The starting design was an antibody Fv modelled against a WWE domain-containing protein from Didymodactylos carnosus, with the heavy chain supplying most of the contacts. Everything said here about structures and binding comes from computed predictions, not measurements.

Target: MTAAAPLRNFQWYWNSSTTANDDHWTAYADIENEIIEEAFQTGKSEVEISSNYVINFRNLLQYNKFNARKQRTVKRDDL

Starting design: VH: EVQLVESGGGLVRPGRSLRLSCTVSGFTLKNYAISWVRQAPGKGLEWISFIYKLHSNETKEYAASVKGRFTISRDDSKNIAYLQMNSLKTEDTAVYYCTRSKENYGDDFEFGIMDVWGQGTTVTVSS VL: DIQMTQSPSSLSASVGDRVTITCRTSQDIYNNVAWYQQKPGKAPKLLIFDATNLQTGVPSRFSGSGSGTVFTLTISSLQPEDFAAYYCQQLSGFVYTFGQGTRLEIK

The two are predicted to dock like this:
Amino acid sequence: MTAAAPLRNFQWYWNSSTTANDDHWTAYADIENEIIEEAFQTGKSEVEISSNYVINFRNLLQYNKFNARKQRTVKRDDL
Amino acid sequence: EVQLVESGGGLVRPGRSLRLSCTVSGFTLKNYAISWVRQAPGKGLEWISFIYKLHSNETKEYAASVKGRFTISRDDSKNIAYLQMNSLKTEDTAVYYCTRSKENYGDDFEFGIMDVWGQGTTVTVSS
Amino acid sequence: DIQMTQSPSSLSASVGDRVTITCRTSQDIYNNVAWYQQKPGKAPKLLIFDATNLQTGVPSRFSGSGSGTVFTLTISSLQPEDFAAYYCQQLSGFVYTFGQGTRLEIK
């Protein structure tokens, strides 16, 4: 039984900066990255990536499920 | 002292345009979100638009009643936010308030709570 | 869109009364509610955020409660300066709607 190596044509990042007008891009782990990419490719407007977080594709945001005013920007890069 | 002062209201005919300004003092606009909320005579509050920066991104949202006709913008170097109102209708007659979002910078940026309001500027759309 | 319904639309009460204003939502918004007071001819003033948190400078006779789809604003002992309009607001989505308002009048 072989575990498939992740083929990363695309990598999603979240903005981990704590400073206004500053960016610091942190890669999503492989599991979250695959969840986000699949939802993006199938044209979903949002996807839940954990018990606490949702990705909104129209606004390119990660937001807290229980308080959508708590936000981080996200981006998608080709590898 | 934290203040927001609206200006640019007046009497205009339907179909015309008007630009409202919201001049802020006592804080730096670039670190806050700005909303426009209106109130027609004798009626309740209606949120109409929101502009905020999240890191290097700028986001604008609009109520369905004004989407496509109104444009929110800001000039952080001048500490002024704007509401450009095109194709005005009699239903747009209201007092227009600008308000800032309460900021809480932590692990996630938080916007949306309207903690300080201007005194409003009146727009009357009448033939 | 998340619908916000306030009740009652108007209320008469006396100084010293305990009053409660209710806001109901069309879907679960967790604790994402703010409450505002507006006196005639004045701008609104924030009272409560996150359903229960008192804004700085707001008297302790004001309190908020509820979660999910039903929220209340309570004034424990009404003062003359509390006669005003009151609005709830949902902050759960990307569009922030207000309830239609409650006028609180002196009896």

With each chain numbered sequentially, heavy CDR-H3 lay along target residues 67 to 72, while CDR-H2 reached target Asn15, Asp23 and Gln71 to Thr73. Target Arg69 formed salt bridges with both heavy Glu110 and light Asp50. The light chain also covered target Leu61, Tyr63 and Phe66.

The first design had lysine in place of heavy Ser56 and threonine in place of heavy Glu110, and predicted binding was reduced. Lys56 traded hydrogen bonds to target Asp23 for a salt bridge. Thr110 still rested against target Arg69 but lost the salt bridge to it, the hydrogen bond to Asn67 and the packing on Lys70, possibly the costlier exchange.

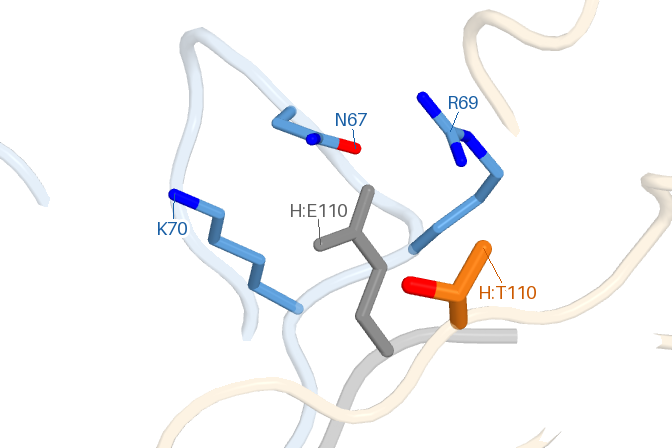
Threonine in place of heavy Glu110 near target Asn67, Arg69 and Lys70, with the old side chain gray, the new one orange and target residues blue. In every panel, a dashed line is a polar contact in that particular model; some don't hold up in repeat predictions, and the text doesn't count them.

With aspartate in place of heavy Glu110 and asparagine in place of light Tyr30, predicted affinity decreased sharply, and no reliable pose emerged. Aspartate keeps the charge but has less reach, while asparagine lacks the ring that had lain against target Phe66. Either could have mattered.

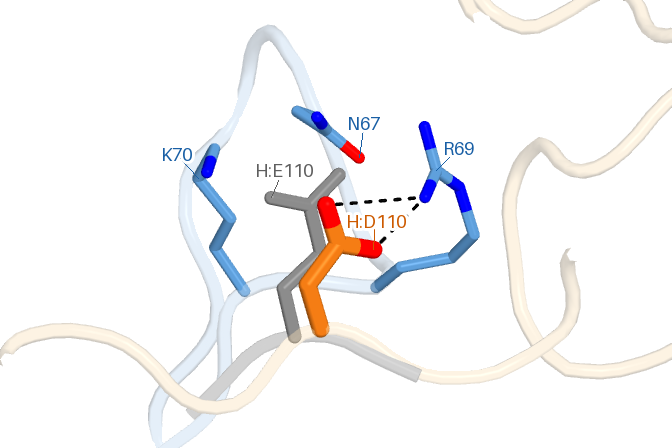
Aspartate in place of heavy Glu110, with target Asn67, Arg69 and Lys70.

Arginine in place of heavy Tyr52, together with tyrosine in place of heavy Glu110, came out behind in the prediction. Arg52 kept the hydrogen bond to target Gln71 without the ring's packing, and uncharged Tyr110 only grazed target Arg69. Heavy Leu54 also lost its hold on target residues 71 to 73.

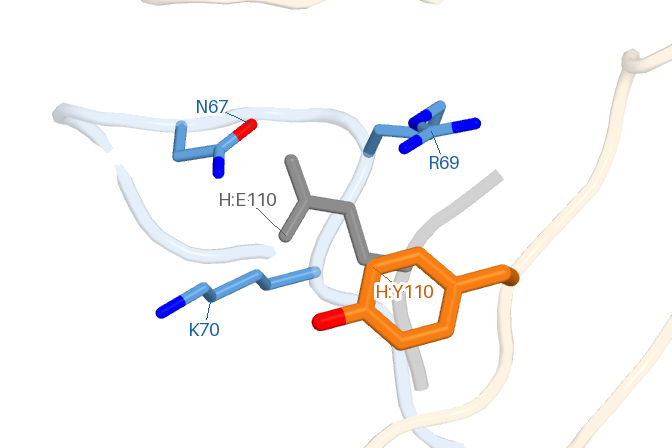
Tyrosine in place of heavy Glu110, beside target Asn67, Arg69 and Lys70.

Next came threonine in place of heavy Ser56 and isoleucine in place of heavy Phe111, and predicted affinity increased. Thr56 kept a hydrogen bond to target Asp23 and, with its extra methyl group, packed along Asn21 to Asp23. Phe111 had hardly met target Arg69, whereas Ile111 hydrogen-bonded to it through the backbone, perhaps because a smaller side chain let the loop settle. The pair was carried forward as the working design.

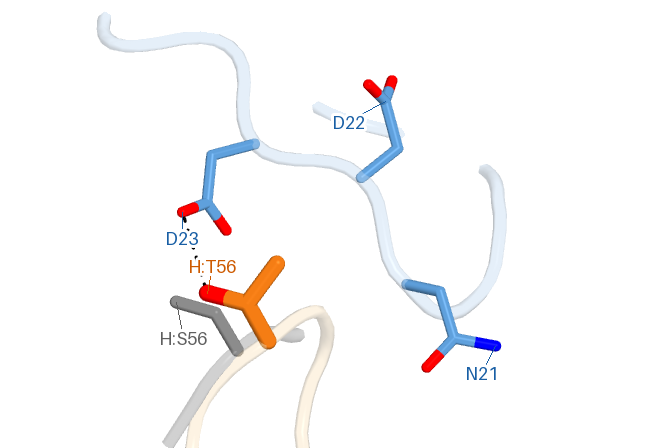
Threonine in place of heavy Ser56, with target Asn21, Asp22 and Asp23.

A design with lysine in place of heavy Phe109, phenylalanine in place of light Tyr30 and threonine in place of light Tyr96 was predicted to bind far more weakly. Tyr30 had packed against target Phe66 and Tyr96 against Arg69, while Phe109 had skimmed target residues 69 to 72. A lysine near that basic stretch may have been unwelcome, but there was no dependable pose to inspect.

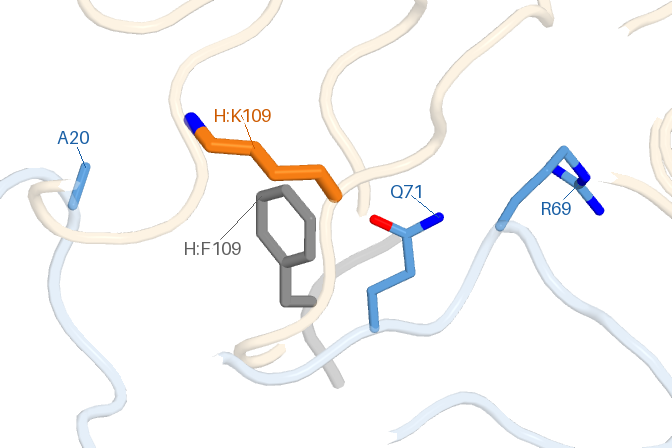
Lysine in place of heavy Phe109, near target Ala20, Arg69 and Gln71.

Aspartate in place of heavy Glu110, phenylalanine in place of heavy Ile111 and asparagine in place of light Tyr30 greatly reduced predicted binding. This amounted to the second design with Thr56 added, and it too gave no trustworthy pose. The threonine evidently could not offset changes at positions that had held target Phe66, Asn67, Arg69 and Lys70.

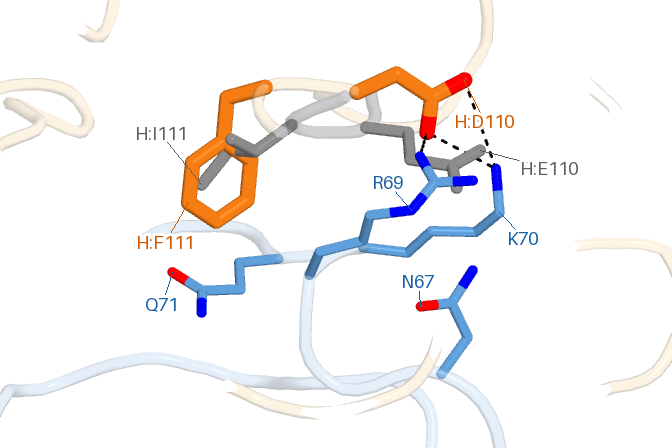
Aspartate in place of heavy Glu110 and phenylalanine in place of heavy Ile111, with target Asn67, Arg69, Lys70 and Gln71.

Aspartate in place of light Asn32, on its own, came out far behind in the prediction and left the pose uncertain. Asn32 had hydrogen-bonded to the backbone of target Phe66. Aspartate is nearly the same shape but cannot donate a side-chain hydrogen bond, so the likely loss was an amide donor facing a backbone carbonyl.

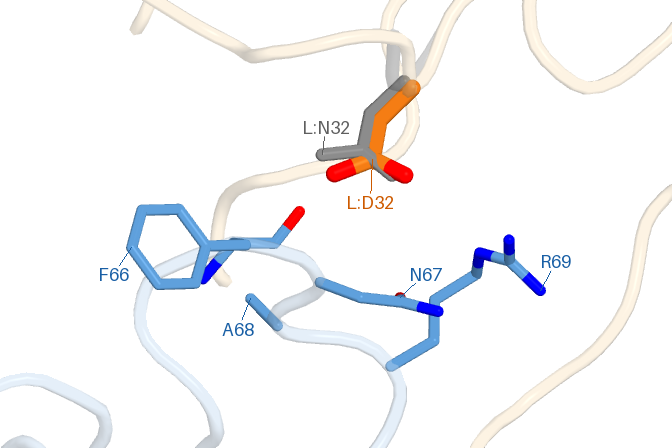
Aspartate in place of light Asn32, laid onto the working design's pose beside target Phe66 to Arg69.

With glycine in place of heavy Thr56, glutamine in place of heavy Asn57 and tryptophan in place of heavy Ile111, predicted affinity decreased steeply. Gln57 gained hydrogen bonds to the backbone of target Asn59 and Leu60. However, Gly56 had no lasting contact with the target, and bulky Trp111 lost the backbone bonds to target Arg69. Those losses seemed to outweigh the gain.

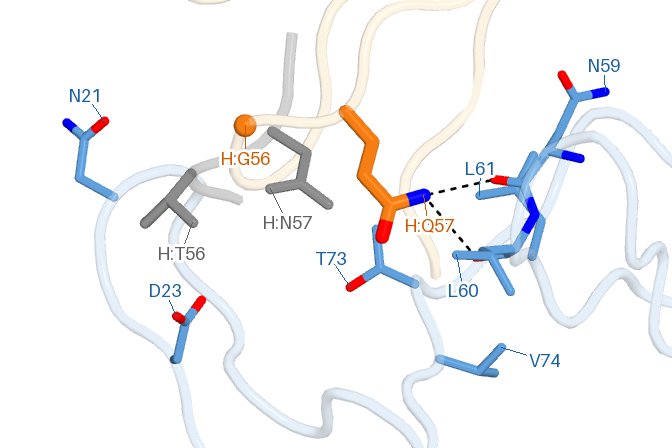
Glycine in place of heavy Thr56 and glutamine in place of heavy Asn57, with target residues including Asn21, Asp23, Asn59, Leu60 and Thr73.

Another design combined leucine in place of heavy Phe109, phenylalanine in place of heavy Ile111 and asparagine in place of heavy Gly112, and was predicted to bind much more weakly. Leu109 made a backbone hydrogen bond to target Gln71, and Asn112 stayed as peripheral as the glycine. Phe111 leaned on target Gln71 and gave up the bonds to Arg69, while heavy Glu110 lost target Asn67, suggesting a shifted loop.

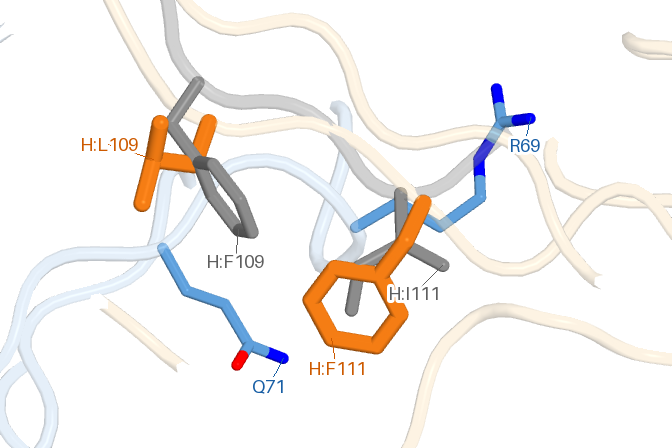
Leucine in place of heavy Phe109 and phenylalanine in place of heavy Ile111, with target Arg69 and Gln71.

Predicted binding was strongly reduced by histidine in place of heavy Phe109 with valine in place of heavy Glu110. His109 paired with the backbone of target Gln71, but Val110 merely brushed Arg69 and Lys70. Valine can form neither the salt bridge nor the side-chain hydrogen bond that glutamate had supplied, a plausible cause.

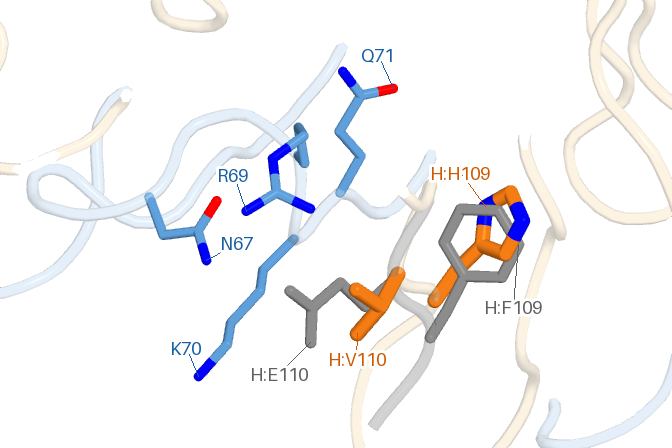
Histidine in place of heavy Phe109 and valine in place of heavy Glu110, with target Asn67, Arg69, Lys70 and Gln71.

Glutamate in place of heavy Asp108 improved predicted binding. The aspartate had scarcely reached target Lys70, whereas glutamate, one methylene longer, packed against it. No salt bridge appeared, so the benefit probably came from reach with the negative charge retained. Glu108 joined the working design.

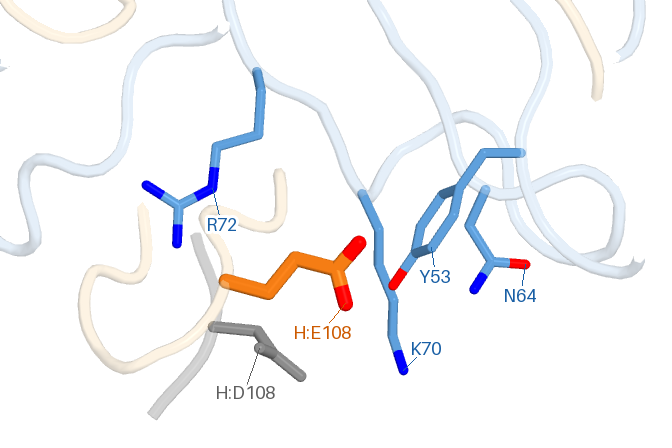
Glutamate in place of heavy Asp108, among target Tyr53, Asn64, Lys70 and Arg72.

Isoleucine in place of heavy Leu54, proline in place of heavy Asp107 and leucine in place of light Val33 together came out ahead in the prediction. Ile54 covered target Gln71 to Thr73 just as leucine had, Pro107 lost a backbone hydrogen bond to target Arg72, and light residue 33 made no sustained target contact either way. These contacts did not explain the gain, though proline may have stiffened the loop. All three entered the working design.

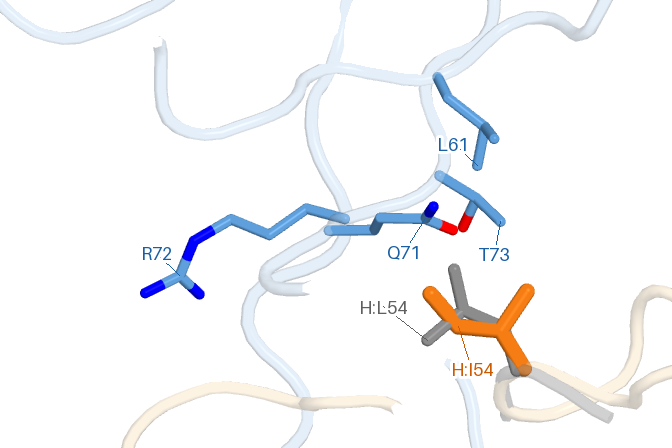
Isoleucine in place of heavy Leu54, with target Leu61, Gln71, Arg72 and Thr73.

Tyrosine in place of light Phe94 caused a large decrease in predicted affinity. Phenylalanine had packed against target Asn56, Leu61 and Tyr63, but tyrosine kept only Asn56, and heavy Ile111 also stopped packing on target Arg69. The added hydroxyl apparently fitted this largely hydrophobic patch poorly.

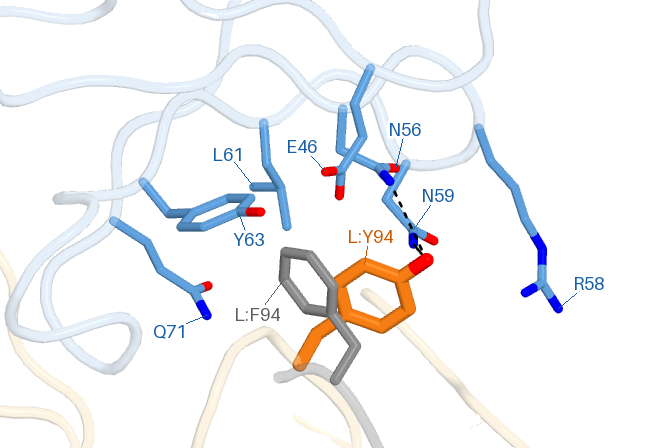
Tyrosine in place of light Phe94, with target residues including Asn56, Leu61 and Tyr63.

Serine in place of heavy Thr56 with alanine in place of heavy Phe109 was predicted to bind far more weakly. Ser56 still hydrogen-bonded to target Asp23 but no longer packed along that loop, and heavy His55 shifted from the loop toward target Arg72 and Thr73. Ala109 retained the backbone bond to target Gln71 that Phe109 made in the working design, although losing the ring may also have mattered.

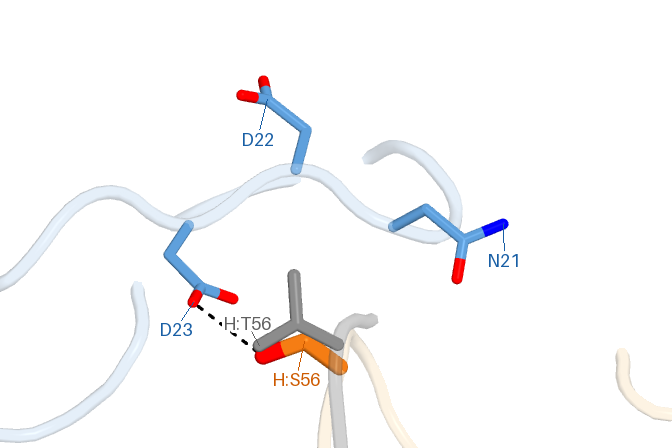
Serine in place of heavy Thr56, beside target Asn21, Asp22 and Asp23.

Threonine in place of heavy Tyr105 and tyrosine in place of heavy Glu108 left the design far behind in the prediction. Tyr105 had covered target Thr18 to Ala20, which the shorter threonine failed to hold. Tyr108 still packed on target Lys70, but without a complementary charge. Either loss could have contributed.

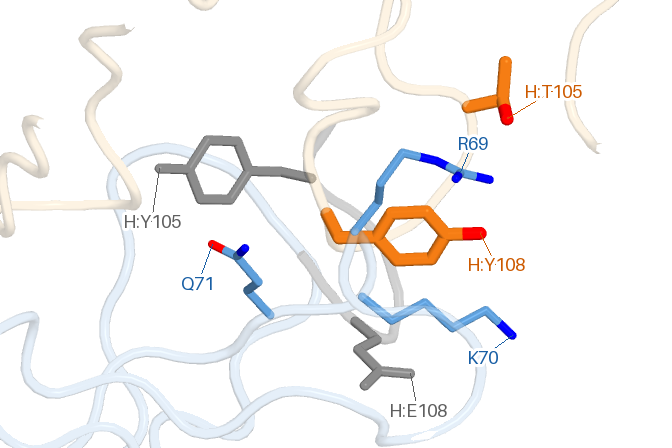
Threonine in place of heavy Tyr105 and tyrosine in place of heavy Glu108, with the old binder laid onto the new pose and target Arg69, Lys70 and Gln71 drawn.

With arginine in place of heavy Glu108, tyrosine in place of heavy Ile111 and serine in place of light Gly93, predicted binding was greatly reduced and no convincing pose was found. Arg108 would have put positive charge beside target Lys70, and another ring at heavy 111 may have disturbed the bonds to target Arg69. Gly93 had made no regular target contact.

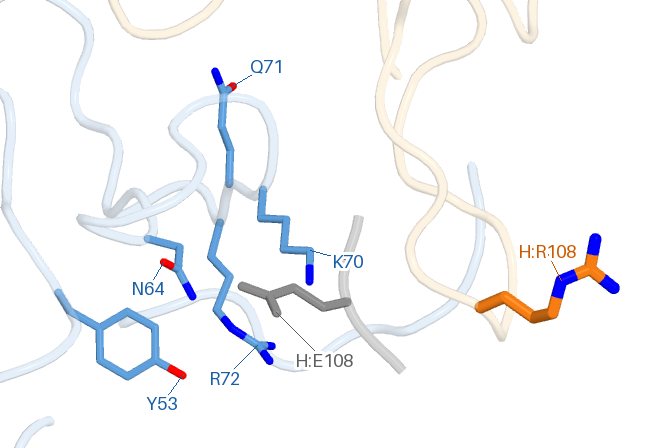
Arginine in place of heavy Glu108, laid onto the working design's pose near target Tyr53, Asn64 and Lys70 to Arg72.

The best design overall carried heavy Ile54, Thr56, Pro107, Glu108 and Ile111, plus light Leu33. It was predicted to bind far more tightly than the start, with moderate confidence in the modelled interface.

Final design: VH: EVQLVESGGGLVRPGRSLRLSCTVSGFTLKNYAISWVRQAPGKGLEWISFIYKIHTNETKEYAASVKGRFTISRDDSKNIAYLQMNSLKTEDTAVYYCTRSKENYGPEFEIGIMDVWGQGTTVTVSS VL: DIQMTQSPSSLSASVGDRVTITCRTSQDIYNNLAWYQQKPGKAPKLLIFDATNLQTGVPSRFSGSGSGTVFTLTISSLQPEDFAAYYCQQLSGFVYTFGQGTRLEIK

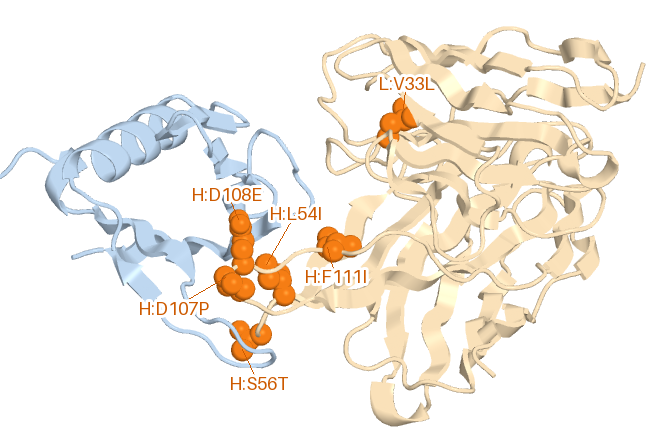
The whole final complex, with the target pale blue, the binder pale orange and side chains that differ from the start as orange spheres.

For this target, the predictions favored acidic side chains with enough reach around its Arg69 and Lys70: glutamate at heavy 108 and 110, supported by light Asp50. They favored isoleucine at heavy 111, with its backbone bonded to target Arg69, and a small, branched hydroxyl side chain at heavy 56 against target Asn21 to Asp23. Heavy Tyr52 and Ile54 covered target Gln71 to Thr73, heavy His55 and Tyr105 held the loop around target Thr19, and light Tyr30 lay on target Phe66. Single replacements gave the clearest evidence, supporting heavy Glu108, a neutral amide at light 32 and a ring without a hydroxyl at light 94. The predictions also argued against replacing heavy Glu110 or Phe109, putting aromatics at heavy 111, or adding positive charge near the target's basic stretch, though those replacements were only tested in combination with others.